Client: My target is the archaeal 50S ribosomal protein L38e, and my binder is a nanobody.

The target sequence: MEVEIKEVNIMPEEITDVEKFLEIAKTRASECRIKKSGEHVKIKLRTPSKLYTLKTDSAHAEEILKQIEIEHIEM

The starting nanobody: QVQLAETGGGLVQPGGARTLSCAASESISSMLAIGWYRQAPGKPRELVAEIYRSGRLNYGDSLKGRFTISRDNAANTVNLQMNNLAPEDTALYYCNAMLESYDYLVSYWGQGTQVTVSS

Folding the sequences together gives this model.
């Protein structure tokens, strides 16, 4: 039973625009979580209104994360 | 699907300059990011420079402003001007492109071009 996986009334919004994702991380995000799955990495930004998710490969995930100042929490 | 071909590598003397070029099989103006990474023997691959679609630049921390990246949409190339080269710049330089594939970002890599700075 996996109750902690989803919050009521909040759906992840998938985003592919890296520059917008970085702006959200800088201006609105309170938490940055990382989930690695095989060759893919998901970076999740929690904001007051939405949970934003960017999915990419490990090389680009590393570079994106270097530009995110808030603490990175591995899942 | 995307093919990247690096040119411009070779042997160079310390203090010298060199321009690397990467030709892409798809339009670089549509890529989310395109740029250069490098890997020296025994070291992890590191970012040298990249250009986001908007034109925003991102340079690697260790380069101290000696390198300049630019793109030429008409020639469909991304170029790396390297100045004041030192032996520590010896590495295999890779072109990399980041594209959107529906719900995630995908990377394409070139085969790399060797830059060797004589000691």
């Amino acid at each position: 039973m996996e109750v902690e996986i989803k919050e009521v009334n909040i759906m992840p919004e998938e985003i592919t625009d890296v520059e917008k994702f970085l702006e959200i991380a800088k201006t609105r995000a309170s938490e940055c979580r990382i989930k690695k799955s095989g060759e893919h990495v998901k970076i999740k930004l929690r904001t007051p209104s939405k949970l934003y998710t960017l999915k990419t490969d490990s090389a680009h995930a590393e570079e994106i994360l270097k530009q995110i100042e808030i603490e990175h929490i591995e899942m | 699907q995307v093919q990247l071909a690096e040119t411009g590598g070779g042997l160079v003397q310390p203090g010298g300059a060199r321009t690397l070029s990467c030709a892409a099989s798809e339009s670089i103006s549509s890529m989310l990011a395109i740029g250069w990474y490098r890997q020296a023997p025994g070291k992890p691959r590191e970012l040298v420079a990249e250009i986001y679609r908007s034109g925003r630049l991102n340079y690697g921390d260790s380069l101290k402003g000696r390198f300049t990246i630019s793109r030429d949409n008409a020639a469909n190339t991304v170029n790396l001007q390297m100045n004041n080269l030192a032996p520590e710049d010896t590495a295999l330089y890779y072109c990399n492109a980041m594209l959107e594939s529906y719900d995630y970002l995908v990377s394409y890599w070139g085969q790399g071009t060797q830059v060797t700075v004589s000691s």

Where is the site?

Consultant: It spans target helix residues, including V18, E19, H60, E63 and Q67, the strand from L54 to D57, and loop residues T16 and D17. All structures and binding outcomes here are computed predictions, not measurements. Numbering runs sequentially along each chain, not by an antibody scheme.

Client: The binder's S107, in CDR3, hydrogen-bonds to target D57 and H60. How does S107R stack up against the starting design?

Consultant: Behind it in predicted binding. No reliable pose emerges, but arginine may be too long to replace serine's close-range bonds.

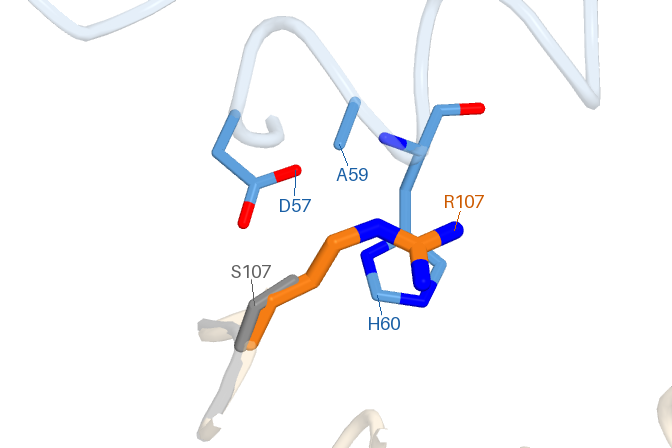
S107R laid onto the earlier pose near target D57, A59 and H60, with the old side chain gray, the new one orange and target residues blue. The close-ups each come from a single predicted structure, whose polar contacts are dashed; a bond that most other predictions lack is treated as absent in the text.

Client: M98 in CDR3 rests against target H60. Is it fair to say M98Y outperforms the running best?

Consultant: No, it is predicted to underperform, so the starting design stays. The complex cannot be modelled with confidence; perhaps the rigid ring fits poorly beside H60.

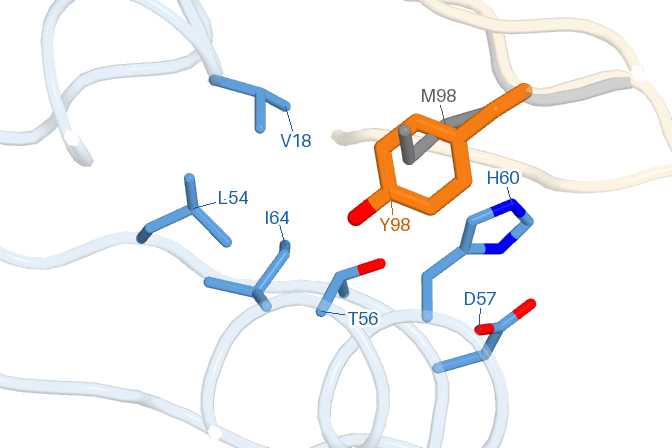
M98Y overlaid on the earlier pose, with target V18, T56, H60 and I64.

Client: Does M98L, at that same contact with H60, do anything to binding?

Consultant: Yes, it greatly strengthens predicted binding and becomes the running best. Leucine also lies against H60, so the contacts alone don't explain the gain. Its shorter, less flexible side chain may fit more snugly.

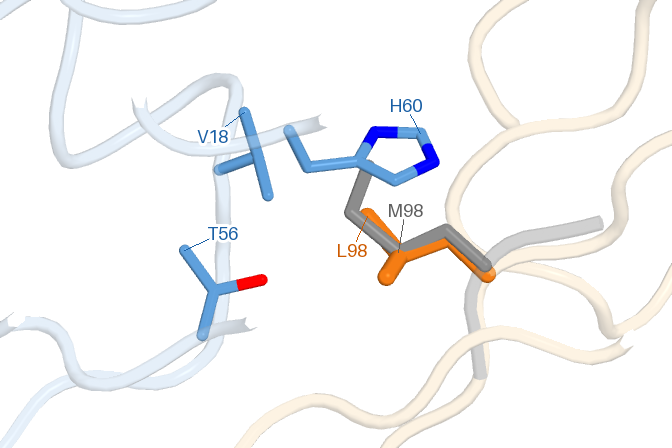
M98L beside target V18, T56 and H60.

Client: Y104 in CDR3 leans on target H40 and K55. How does Y104Q compare with the running best?

Consultant: Roughly level in the predictions, so tyrosine stays. Glutamine keeps the K55 contact and hydrogen-bonds to H40, suggesting that the aromatic ring is dispensable.

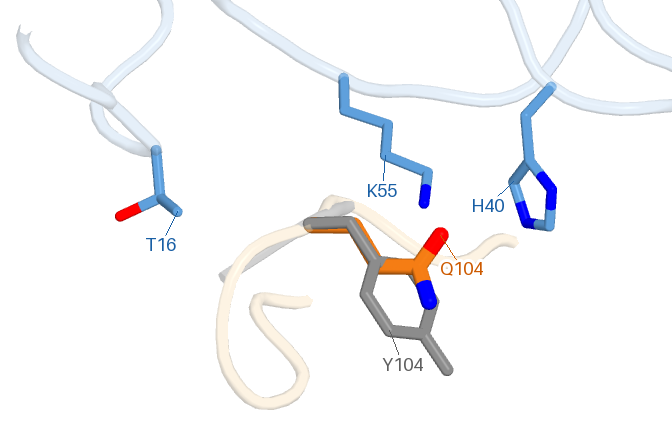
Y104Q with target T16, H40 and K55.

Client: L32 in CDR1 only grazes target T16. Does L32I beat the running best?

Consultant: Yes, it is predicted to bind better, and it is carried forward with M98L. Isoleucine settles against target V18. Branching nearer the backbone probably places its hydrophobic bulk where that valine can meet it.

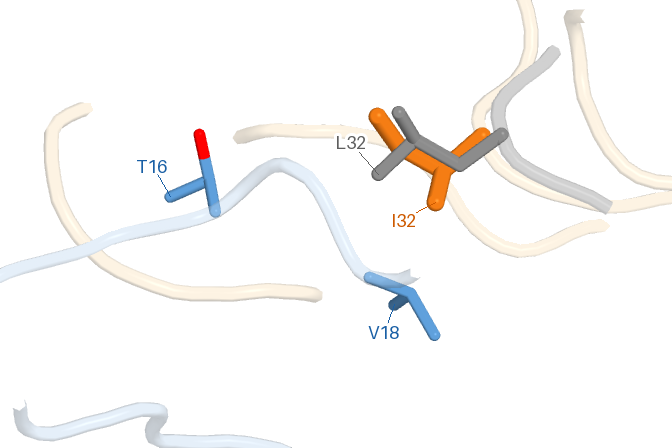
L32I near target T16 and V18.

Client: In this running best, the binder's S107 hydrogen-bonds to target D57. Does S107G make any difference?

Consultant: Yes, it weakens modelled binding and is dropped. Glycine only brushes D57 and H60. The binder's L105 gains a backbone hydrogen bond to target T56, but that apparently fails to make up for the missing hydroxyl.

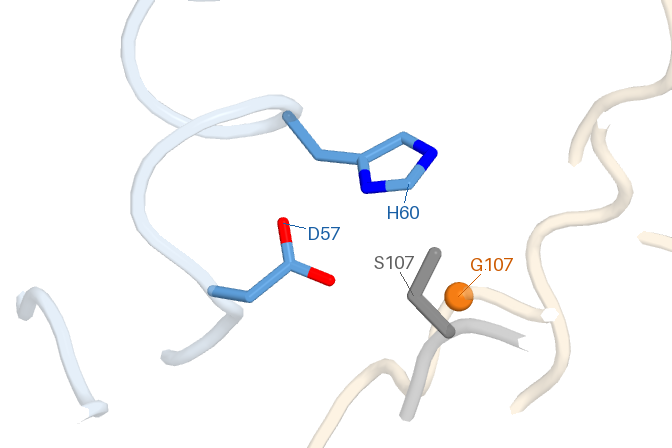
S107G beside target D57 and H60.

Client: L105 in CDR3 nestles among target T16, L54 and T56, and its backbone bonds to that of K55. Where does L105W stand against the running best?

Consultant: Far behind in predicted binding, with no dependable pose. Tryptophan is probably too bulky for this spot and may disrupt the backbone pairing with the strand.

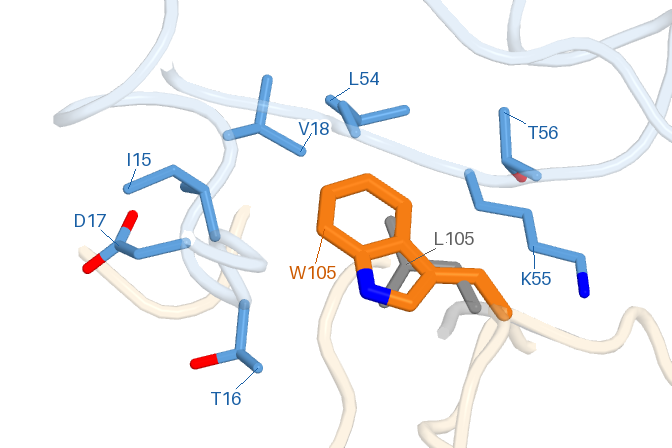
L105W among target T16, V18, L54, K55 and T56.

Client: Y52 in CDR2 lies against target V18 and E19 and hydrogen-bonds to Q67. Would you say Y52L outperforms the running best?

Consultant: No, it is expected to underperform badly. Leucine keeps only the E19 contact, and the binder shifts on the target. Tyrosine seems to do two jobs, covering V18 with its ring while its hydroxyl reaches Q67.

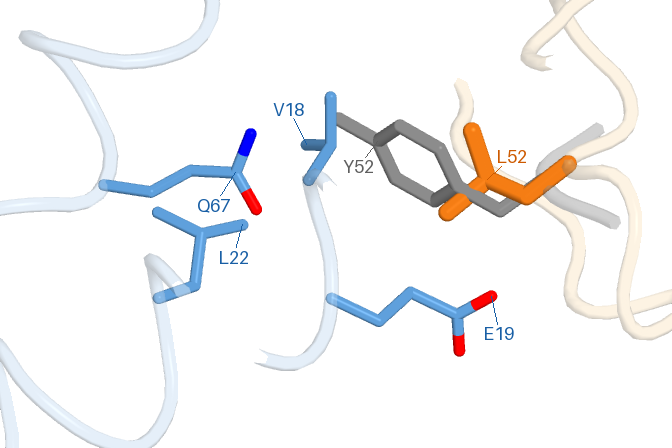
Y52L with target V18, E19, L22 and Q67.

Client: The binder's Y104 now rests on target K55 alone. Does Y104L affect binding at all?

Consultant: Not really; the prediction is neutral, and it isn't kept. Leucine touches both H40 and K55, and the binder's S107 gains a backbone hydrogen bond to target D57. Tyrosine, glutamine and leucine all reach K55, which may be all this position needs.

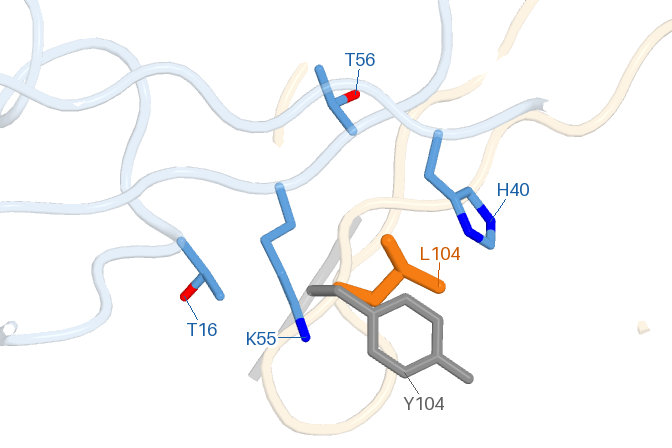
Y104L near target T16, H40, K55 and T56.

Client: S54 in CDR2 hydrogen-bonds to target E19 through both backbone and side chain. How does S54G stack up?

Consultant: Ahead in predicted binding, so it joins L32I+M98L. Glycine keeps the backbone bond, and the binder's G55 and R56 add their own to E19, although its E50 now sits near the like-charged target E63. The loop plausibly settles around E19, offering backbone amides to the carboxylate.

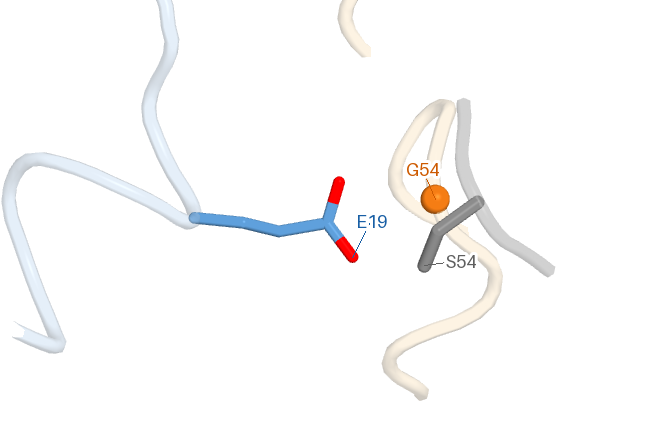
S54G beside target E19.

Client: Back to the binder's L105, with its contacts to target T16, L54 and T56 and its backbone bond to K55. Is L105P an improvement on the running best?

Consultant: No, it is computed to be far worse. Proline touches K55 and T56 but loses the backbone bond, probably because it has no amide hydrogen. The binder's Y104 gains contact with H40, yet its I32 leaves V18, its Y52 leaves E19, and its G54 loses the bond to E19. The damage appears to spread across the interface.

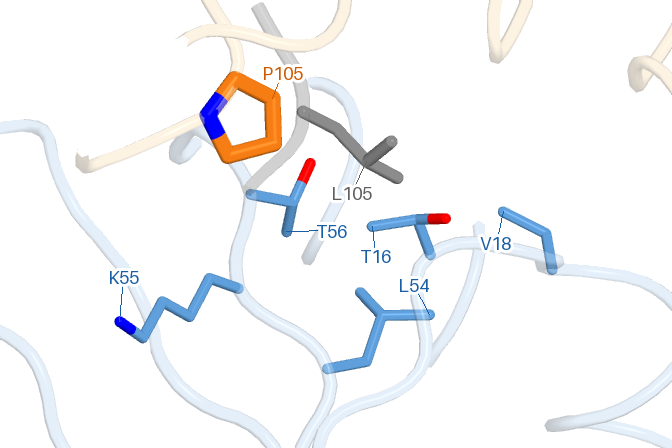
L105P among target T16, V18, L54, K55 and T56.

Client: R53 in CDR2 makes only glancing contact with target D17 and E19. Does R53Y change anything?

Consultant: Yes, it sharply weakens predicted binding and leaves no trustworthy pose. Such faint contacts don't explain that. Arginine may offer longer-range attraction to those acidic residues, or support the loop's shape.

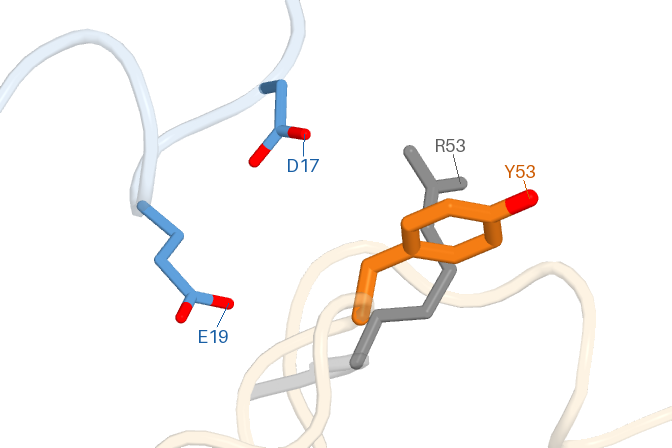
R53Y near target D17 and E19.

Client: N58 in CDR2 hydrogen-bonds to target E63 and sits against Q67. How does N58I fare against the running best?

Consultant: Far behind, by prediction. Isoleucine's side chain cannot hydrogen-bond, and it hardly reaches Q67. The binder's R56 gains a salt bridge to E19 and its E50 is no longer close to E63, but its I32 comes off V18 and its Y52 off E19. Asparagine's bond likely helps hold the binder in position.

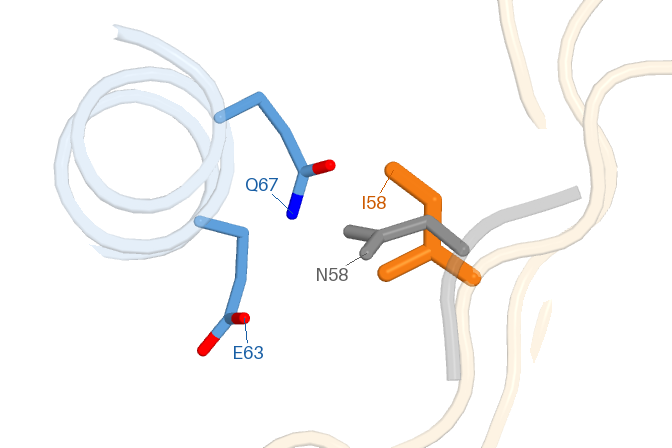
N58I with target E63 and Q67.

Client: The binder's G54 holds target E19 through its backbone. Is it fair to say G54H does better?

Consultant: No, predicted performance is on par, so glycine stays. Histidine keeps that bond and adds a side-chain bond and packing with E19, while the binder's R53 gains a backbone bond to it. Since histidine matches glycine, small size alone cannot explain glycine's advantage over serine. Having several backbone bonds to E19 may matter more.

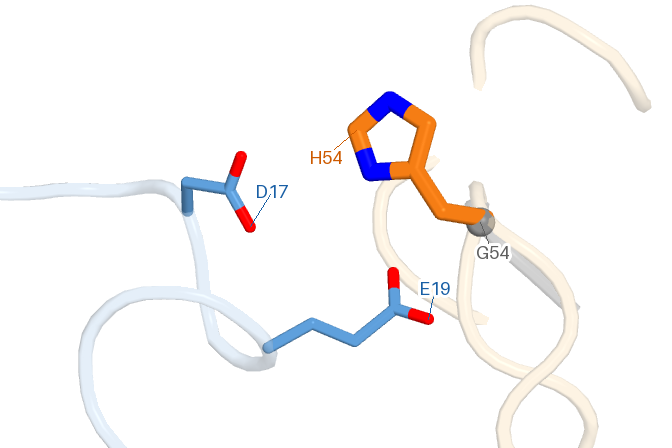
G54H beside target D17 and E19.

Client: R56 in CDR2 bonds to target E19 through its backbone, lies along E19 and L22, and hydrogen-bonds to Q67. Does R56G have any effect?

Consultant: Not really; it is neutral in the model and isn't adopted. Glycine retains only the backbone bond. The binder's G55 loses its bond to E19 and its N58 stops packing against Q67, while its E50 is no longer near E63. Reduced repulsion might offset the losses, or the arginine side chain may contribute little.

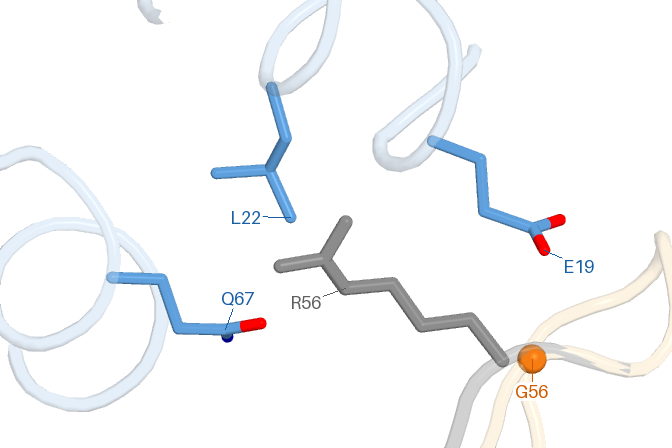
R56G with target E19, L22 and Q67.

Client: The binder's L98 presses against target H60. How does L98Y measure up to the running best?

Consultant: Far behind in expected binding, and its placement is uncertain. As with M98Y, the likely trouble is a large ring in limited space.

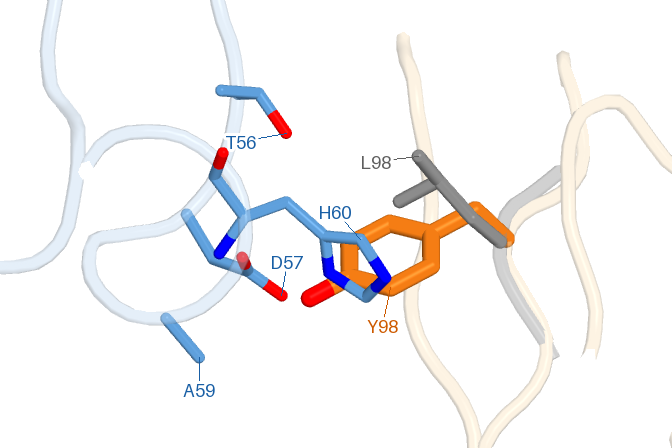
L98Y overlaid on the earlier pose, with target T56, D57, A59 and H60.

Client: And does L98Q, replacing the same leucine against H60, outperform the running best?

Consultant: No, it is predicted to underperform by a wide margin, again without a reliable pose. Glutamine is about methionine's size, so its polarity is a likelier problem than its bulk.

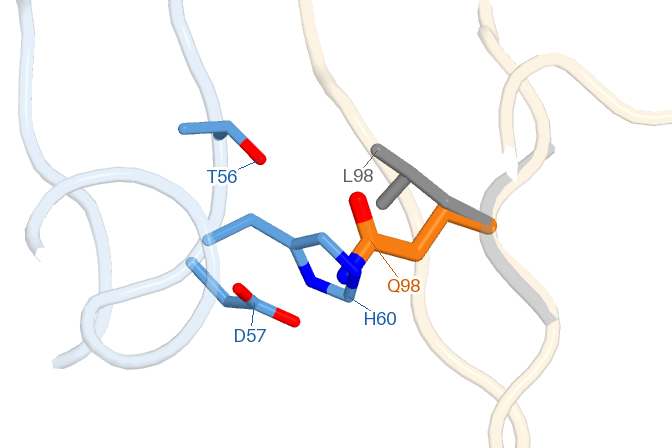
L98Q overlaid on the earlier pose, with target T56, D57 and H60.

Client: Which design is best overall?

Consultant: L32I+S54G+M98L. It is predicted to bind far better than the start, and its interface is modelled with confidence.

Its sequence: QVQLAETGGGLVQPGGARTLSCAASESISSMIAIGWYRQAPGKPRELVAEIYRGGRLNYGDSLKGRFTISRDNAANTVNLQMNNLAPEDTALYYCNALLESYDYLVSYWGQGTQVTVSS

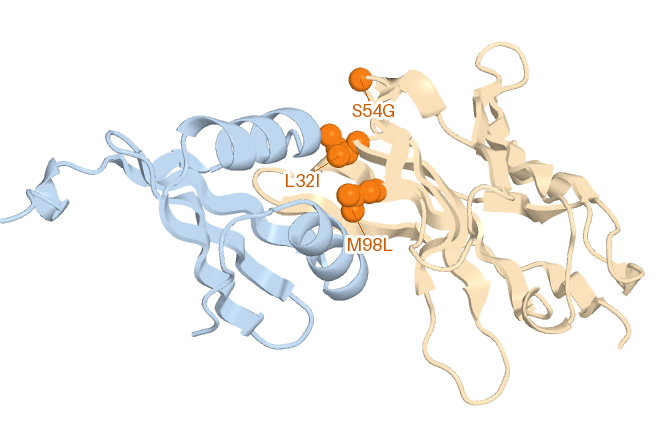
The whole final complex, with the target pale blue, the binder pale orange and the L32I+S54G+M98L positions as orange spheres.

Client: So what does this target want from a binder?

Consultant: The predictions favor medium-sized hydrophobic side chains at three binder positions: I32 against target V18, L98 against H60, and L105 among T16, L54 and T56, with its backbone paired to K55. Around these, they favor well-placed polar groups on the binder: Y52 covering V18 and reaching Q67, N58 bonding to E63, and S107 bonding to D57 and H60. They also favor a CDR2 backbone that grips target E19 through positions 54 to 56, with arginine kept at 53.

There is latitude at binder position 104, at 54 between glycine and histidine, and at 56 between arginine and glycine, where extra contacts need not improve predicted binding. The predictions argue against large rings at 98 or 105, glutamine at 98, proline at 105, tyrosine at 53, arginine or glycine at 107, and aliphatic replacements for Y52 or N58.